Q: The target is a phosphopantetheine-binding protein from Actinomycetes.

Target sequence: MDGLPLTSSGKLDRNALPAPEQSTTATGRGPRDHTEEVLCRLFAELLGVDEVGIDVDFFEHGGHSLLATRLIGRIRKELKVDVKVTMVFRSPTVAQLAAQIEKLSTSSRPQLRPMNV

Starting minibinder: GDDSELVKDLVKLISDIIKKEEEGDKEDFKQEVKNVYEQARKEHPDKVKDIDEFDDDDPLDFFVELINAFEDDEEALLDVLRKAKK

Folding the sequences together gives this model.
Amino acid sequence: MDGLPLTSSGKLDRNALPAPEQSTTATGRGPRDHTEEVLCRLFAELLGVDEVGIDVDFFEHGGHSLLATRLIGRIRKELKVDVKVTMVFRSPTVAQLAAQIEKLSTSSRPQLRPMNV
Amino acid sequence: GDDSELVKDLVKLISDIIKKEEEGDKEDFKQEVKNVYEQARKEHPDKVKDIDEFDDDDPLDFFVELINAFEDDEEALLDVLRKAKK
């Protein structure tokens, strides 16, 4: 009864698919994805400010080693990724840190294994 | 004490330890983290009860875990760091 509509080229009906996220708020350098949104919140919370842009350097805006260790703990709990403190020192902005986190996610793709039932 | 002085002292001690890992002998850093862990076990066993032994595979990550175990008692963390630094 209910089948996926296909074009003659065998592709899904594009009208049934939402466009890629288009409500990117480019007013200033705001977050563009979920990872950056989480990091901006954590930066703001730990630095004691209302909001941070993705180019804000954690250490130039009041961050330090104690806060960096707390940041890592929050990231591990909220994003479920295995980040290290040295990653924050080397990549101290939200944009840089999010890019490093993205690399961890792609390199941890499931290996070829039997399907888990 | 004053909360700003507590945090300032913690930041200094933590930064000095981390700096040793980057600029000093890695074995010296590992030993210092082990000393911090031994003091934490001695003075505040409840804080580190889930950390059964020193993990020397990644001493920096272990140090981060150790610091976060004291998240609710920064004065205890300062006491441990000062005792371990001697």
């Amino acid at each position: 009864m209910d089948g996926l509509p296909l074009t003659s080229s065998g592709k899904l009906d594009r009208n049934a698919l939402p466009a890629p996220e288009q409500s990117t708020t480019a007013t200033g350098r705001g977050p563009r994805d979920h990872t950056e949104e989480v990091l901006c919140r954590l930066f703001a919370e730990l630095l004691g400010v209302d909001e941070v842009g993705i180019d804000v350097d954690f250490f130039e805006h009041g961050g330090h080693s104690l806060l960096a260790t707390r940041l890592i703990g929050r990231i591990r709990k909220e994003l479920k990724v295995d980040v290290k403190v040295t990653m924050v020192f080397r990549s101290p902005t939200v944009a840089q840190l999010a890019a490093q986190i993205e690399k961890l996610s792609t390199s941890s793709r499931p290996q070829l294994r039997p399907m888990n039932v | 004490g004053d909360d700003s002085e507590l945090v300032k002292d913690l930041v200094k001690l933590i930064s000095d330890i981390i700096k040793k890992e980057e600029e000093g002998d890695k074995e010296d850093f590992k030993q210092e983290v082990k000393n911090v862990y031994e003091q934490a076990r001695k003075e505040h066993p409840d804080k580190v009860k889930d950390i059964d032994e020193f993990d020397d595979d990644d001493p920096l990550d272990f140090f981060v875990e150790l610091i976060n175990a004291f998240e609710d008692d920064e004065e205890a963390l300062l006491d441990v760091l000062r005792k371990a630094k001697k």

A: All structures and binding effects here are computational predictions, with no experimental measurements behind them.

Q: Does the variant with L10N, I18M, L60V and D61N bind better or worse than the starting design?

A: Worse; predicted binding drops, and the starting design stays. Binder D61 originally forms a salt bridge with target R76, while L10 grazes target L66. Losing that charge pair may hurt, but the variant cannot be placed reliably, so no single mutation can be blamed.

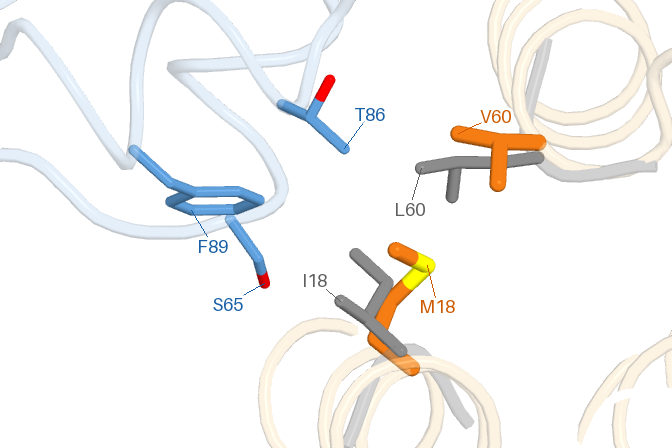
L60V and I18M, overlaid on the earlier pose near target S65, T86 and F89, with old side chains gray, new ones orange and target residues blue. These views use one predicted model apiece and draw its polar contacts as dashes; the text follows the consensus of the predictions, so the two can differ.

Q: Would swapping in I18L and L60E improve binding?

A: Yes, a predicted improvement, and both carry forward. Neither position has a stable contact beforehand. Now L18, in the binder's first helix, brushes target T69 and V85. E60, in the third helix, rests against target K84 and V85 and hydrogen-bonds to the V85 backbone. That polar anchor, which leucine's side chain cannot provide, plausibly helps, though the mutations share the credit.

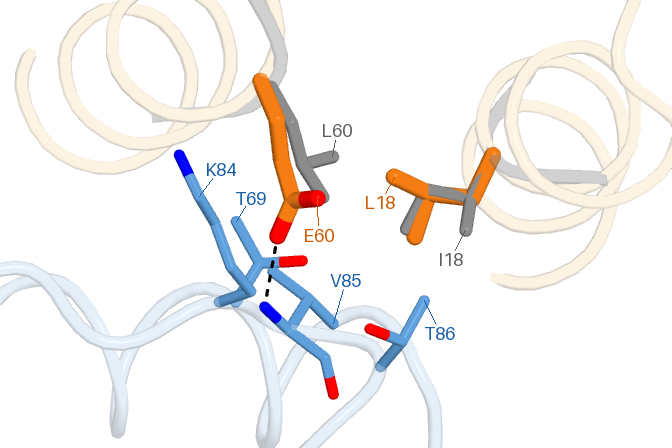
L60E and I18L near target T69, K84, V85 and T86, with the old binder overlaid on the new pose.

Q: How does S15T with E74D look?

A: Unremarkable, with predicted binding about unchanged, so neither is kept. Threonine preserves the hydroxyl and its hydrogen bond to target S65, while aspartate preserves the salt bridge to target R70. Binder E71 adds a backbone hydrogen bond to R70, without evident benefit.

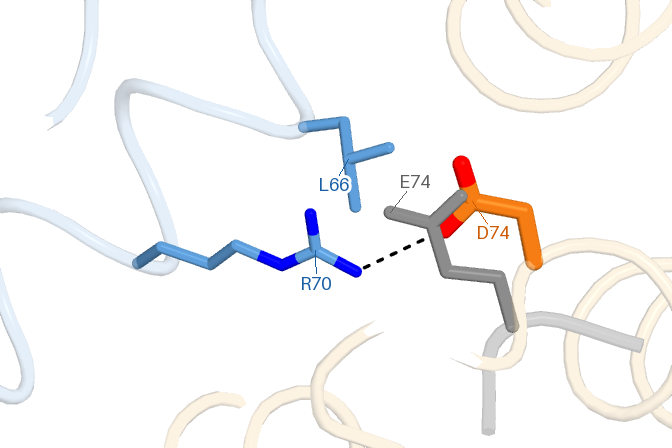
E74D beside target L66 and R70.

Q: Is V64N an improvement over the best design so far?

A: No, it is a predicted step backward. Binder V64, in the third helix, sits against target T69 and I72. The binder adopts a different pose, with asparagine meeting target K84 and the V85 backbone instead. The new hydrogen bond apparently cannot replace valine's nonpolar fit.

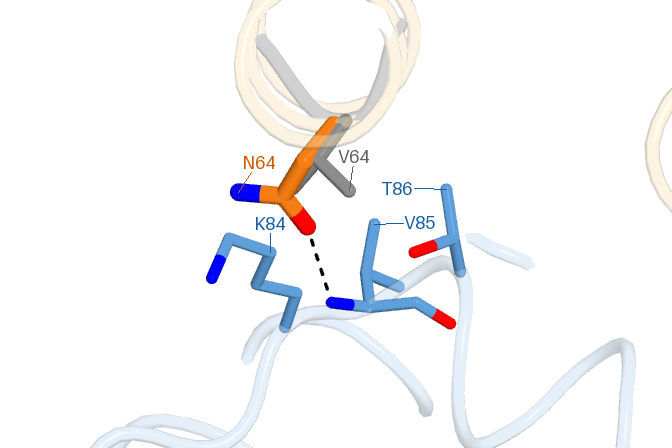
V64N near target K84, V85 and T86, with the old binder overlaid on the new pose.

Q: Would D58E, E60D, D61N and F70P together raise or lower binding?

A: Lower it greatly, by the prediction, with no dependable placement on the target. Shortening binder E60 could break its bond to the target V85 backbone, and D61N removes the charge pairing with target R76. Proline may also distort the binder's third helix. These possibilities cannot be separated.

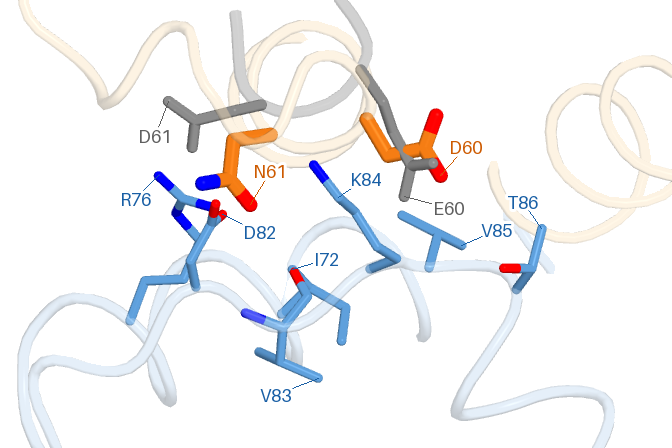
E60D and D61N, overlaid on the earlier pose near target R76, D82, K84 and V85.

Q: Does E22L bind better or worse than the best design so far?

A: Better; predicted binding improves, and the mutation stays. Glutamate at this first-helix position makes no lasting contact, whereas leucine lies against target T86 and F89. Binder E21 and E60 also gain contacts with T86. A greasy side chain probably suits the aromatic ring of F89 better than a charge does.

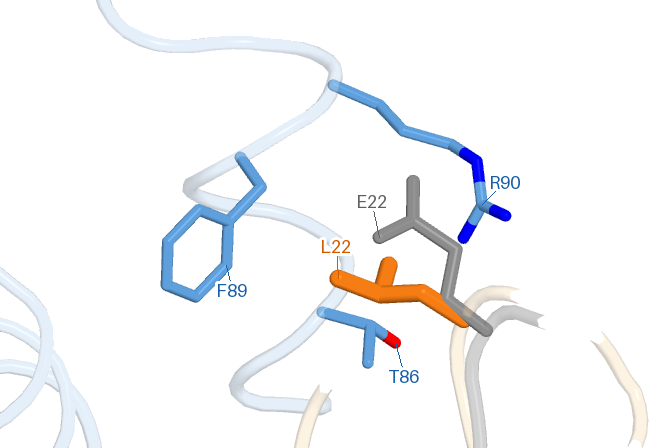
E22L near target T86, F89 and R90, with the old binder overlaid on the new pose.

Q: Would switching to L10K improve things?

A: No, it is a predicted setback. Binder L10 now nestles against target L66, which lysine hardly reaches, and binder V7 loses its contact with target H64. A charged side chain seems a poor partner for that leucine.

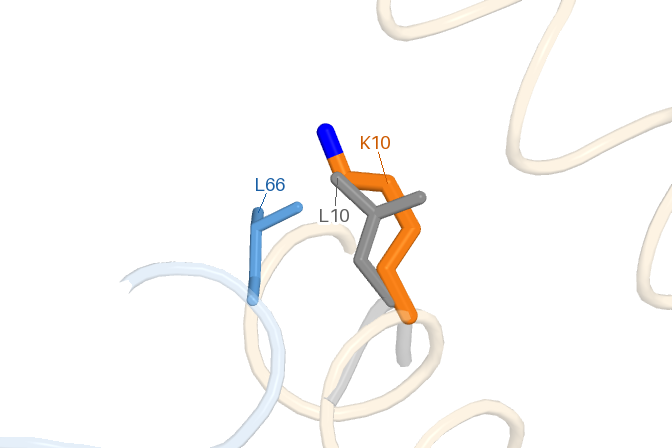
L10K beside target L66.

Q: How does the combination of V7T, E21Y, E60I and E71I look?

A: Very poor; predicted binding deteriorates sharply. Isoleucine at binder position 60 still touches target V85 but gives up glutamate's hydrogen bonds to V85 and T86. Binder T7 only skims target H64, and L18 loses target V85. Binder Y21 and I71 retain contact with target T86 and R70, respectively. The lost hydrogen bonds are a plausible cause, though not an isolated one.

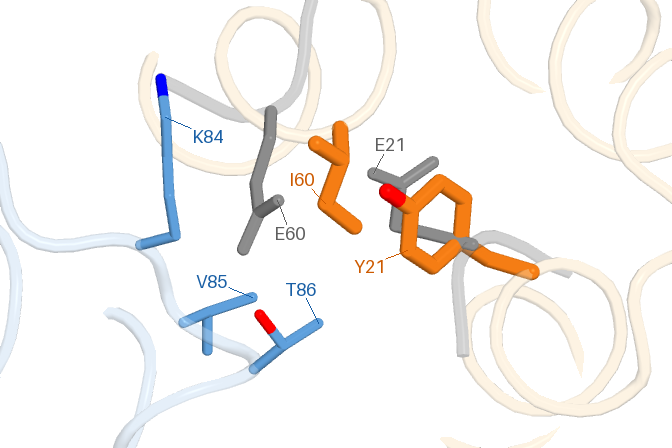
E60I and E21Y near target K84, V85 and T86.

Q: Is the variant with E21L, D58Y, I67V and N68M an improvement?

A: Yes, a large predicted improvement, and all four carry forward. In the third helix, binder N68 hydrogen-bonds to target T69 and R70; methionine instead lies along R70, G73 and R74. Its flexible chain probably suits the space over glycine and the arginines' hydrocarbon stems.

Binder L21 keeps the contact with target T86, V67 keeps target T69, and F63 gains T69. D58Y, in a loop, removes both a salt bridge to target K84 and a likely repulsion from target D82. Binder V7 loses target H64, and E60 loosens from T86. No one mutation can claim the gain.

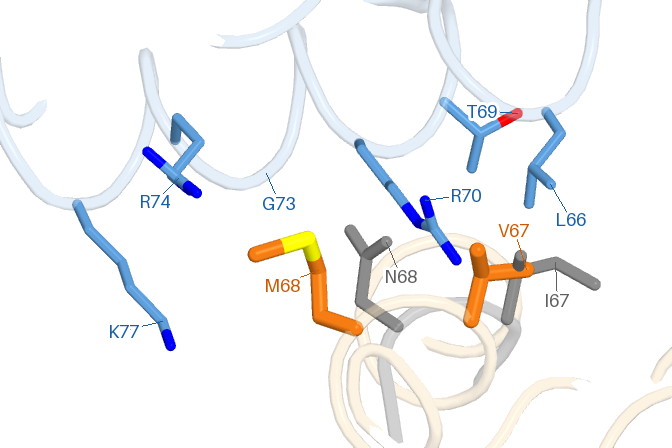
N68M and I67V near target T69, R70, G73 and R74.

Q: Would S15T with E74L be expected to raise or lower binding?

A: Lower it, most likely. Binder T15 keeps the hydrogen bond to target S65, but position 74, in the fourth helix, trades its salt bridge with target R70 for contact with L66. Binder L10 loses L66, and F63 and M68 also shed contacts. Since S15T is tolerated alongside E74D, losing the negative charge is the likelier cause.

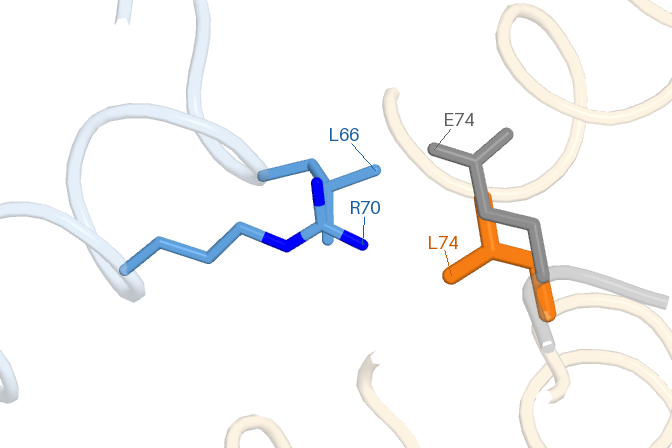
E74L beside target L66 and R70.

Q: Does M68K bind better or worse than the best design so far?

A: Much worse; predicted binding drops steeply. Methionine's packing along target R70, G73 and R74 disappears, and lysine puts a positive charge near target K77. Binder E71 also stops resting against R70. Lost packing and repulsion from this basic patch probably both contribute.

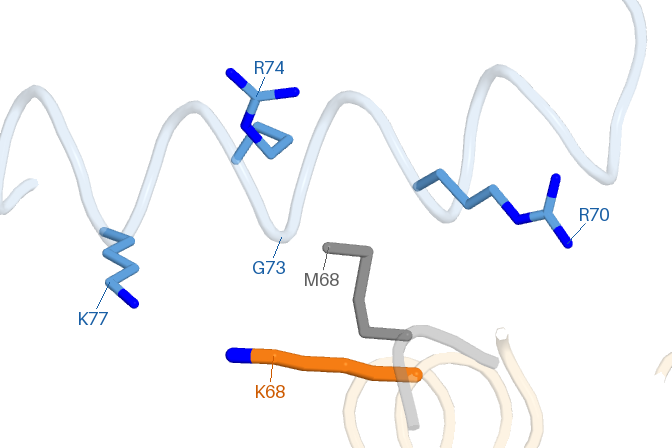
M68K near target R70, G73, R74 and K77.

Q: Would adopting V11I, S15I, L18N and E74Q improve binding?

A: No, it is a major predicted setback, and the binder's position becomes uncertain. Beforehand, binder V11 touches target H64, S15 hydrogen-bonds to target S65, L18 covers target V85 and F89, and E74 pairs with target R70. Removing a hydroxyl, a hydrophobic side chain and a charge could each hurt, but their shares are unknown.

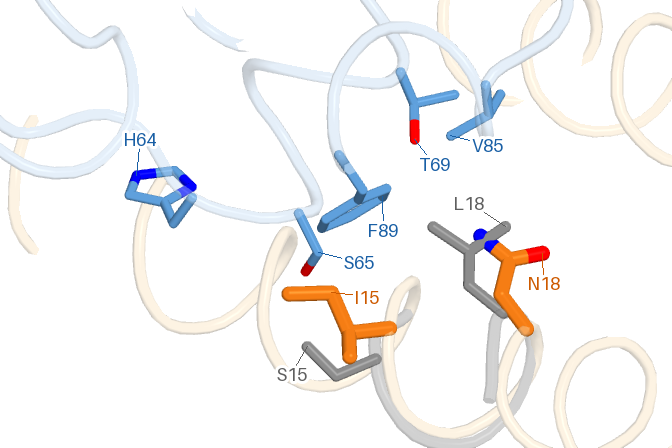
L18N and S15I, overlaid on the earlier pose near target S65, T69, V85 and F89.

Q: How does E60W look?

A: Very poor, with a large predicted loss. Tryptophan touches target I72 and V85, but loses K84 and the hydrogen bond to the V85 backbone. Binder L18 and L21 also lose their packing on target V85, F89 and T86. The bulky ring may both remove an anchor and push the first helix away.

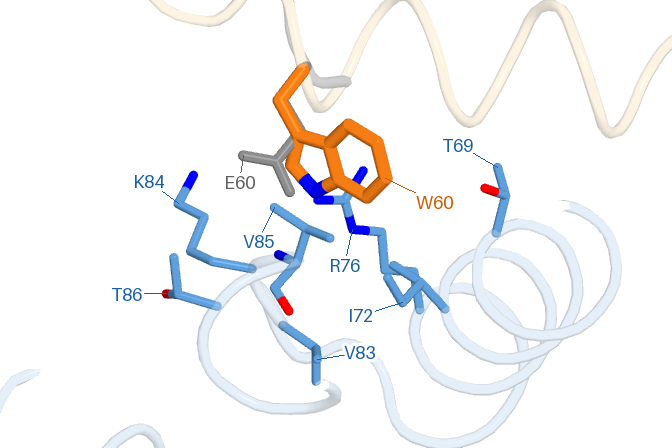
E60W near target I72, K84, V85 and T86.

Q: Is D56P with E65D an improvement?

A: No, it is predicted to be on par, and neither is kept. The binder's loop position 56 has no consistent contact either way. Binder D65 gains a salt bridge with R113 near the target's C-terminus, so an added charge pair need not bring a benefit.

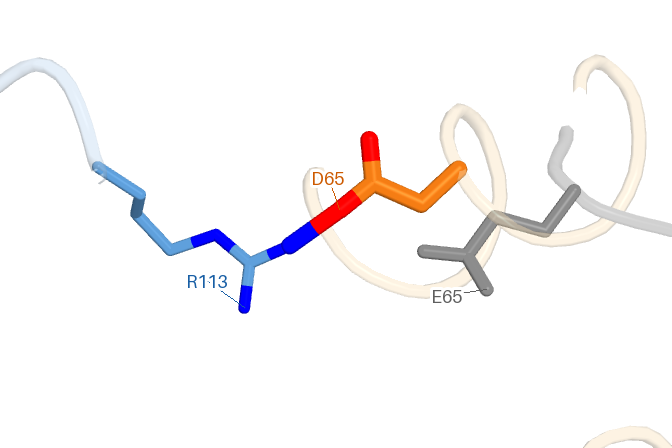
E65D beside target R113.

Q: Would V64Q raise or lower binding?

A: Lower it substantially, according to the prediction. Binder V64 touches target I72; glutamine touches both I72 and T69, while binder F63 loses T69. These contacts alone hardly explain so large a drop. Together with V64N, the result suggests that a polar amide is unwelcome here.

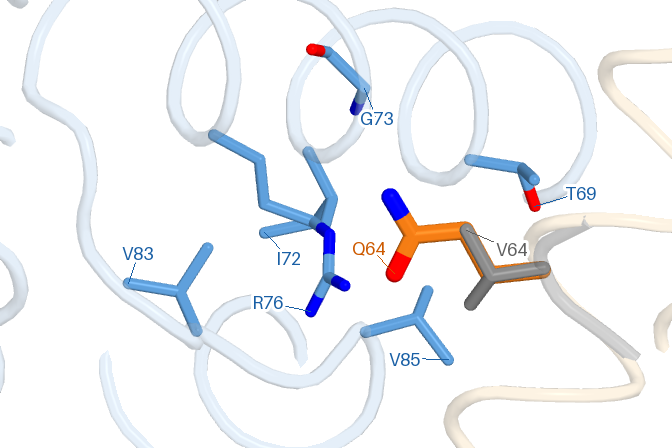
V64Q near target T69, I72 and V85, with the old binder overlaid on the new pose.

Q: Does V7A with D61I bind better or worse?

A: Worse; predicted binding drops. Binder A7 loses valine's faint contact with target H64. Isoleucine at binder position 61 leans on target R76 but forfeits the salt bridges to R76 and K84, and binder S15 loses its hydrogen bond to target S65. The charge pairs may outweigh aspartate's repulsion from target D82, though D61I is not tested alone.

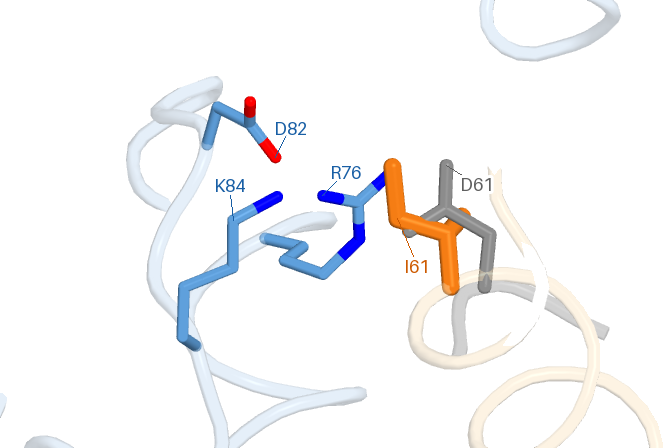
D61I near target R76, D82 and K84.

Q: Which design is best overall, and what does this target want?

A: The best carries I18L, E21L, E22L, D58Y, L60E, I67V and N68M. It has a confidently modelled interface and is predicted to bind far better than the start.

Final sequence: GDDSELVKDLVKLISDILKKLLEGDKEDFKQEVKNVYEQARKEHPDKVKDIDEFDDDYPEDFFVELVMAFEDDEEALLDVLRKAKK

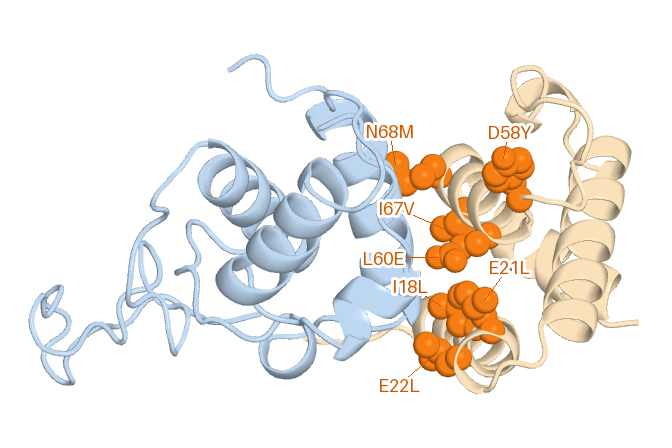
The final complex, with the target pale blue, the binder pale orange and side chains that differ from the start as orange spheres.

A: The predictions favor nonpolar side chains along the binder's first and third helices: L10 against target L66; L18, L21 and L22 over target V85, T86 and F89; compact V64 against target I72; and M68 along target R70, G73 and R74. Single mutations support positions 10, 22, 64 and 68 most directly.

They also favor well-placed polar groups, above all binder E60 reaching the target V85 backbone. Evidence from combined mutations points to an acid at binder position 61 for target R76 and K84, an acid at 74 for target R70, and a small hydroxyl side chain at 15 for target S65.

The predictions argue against lysine at binder positions 10 and 68, amides at 64, and trading the glutamate at 60 for hydrophobic bulk.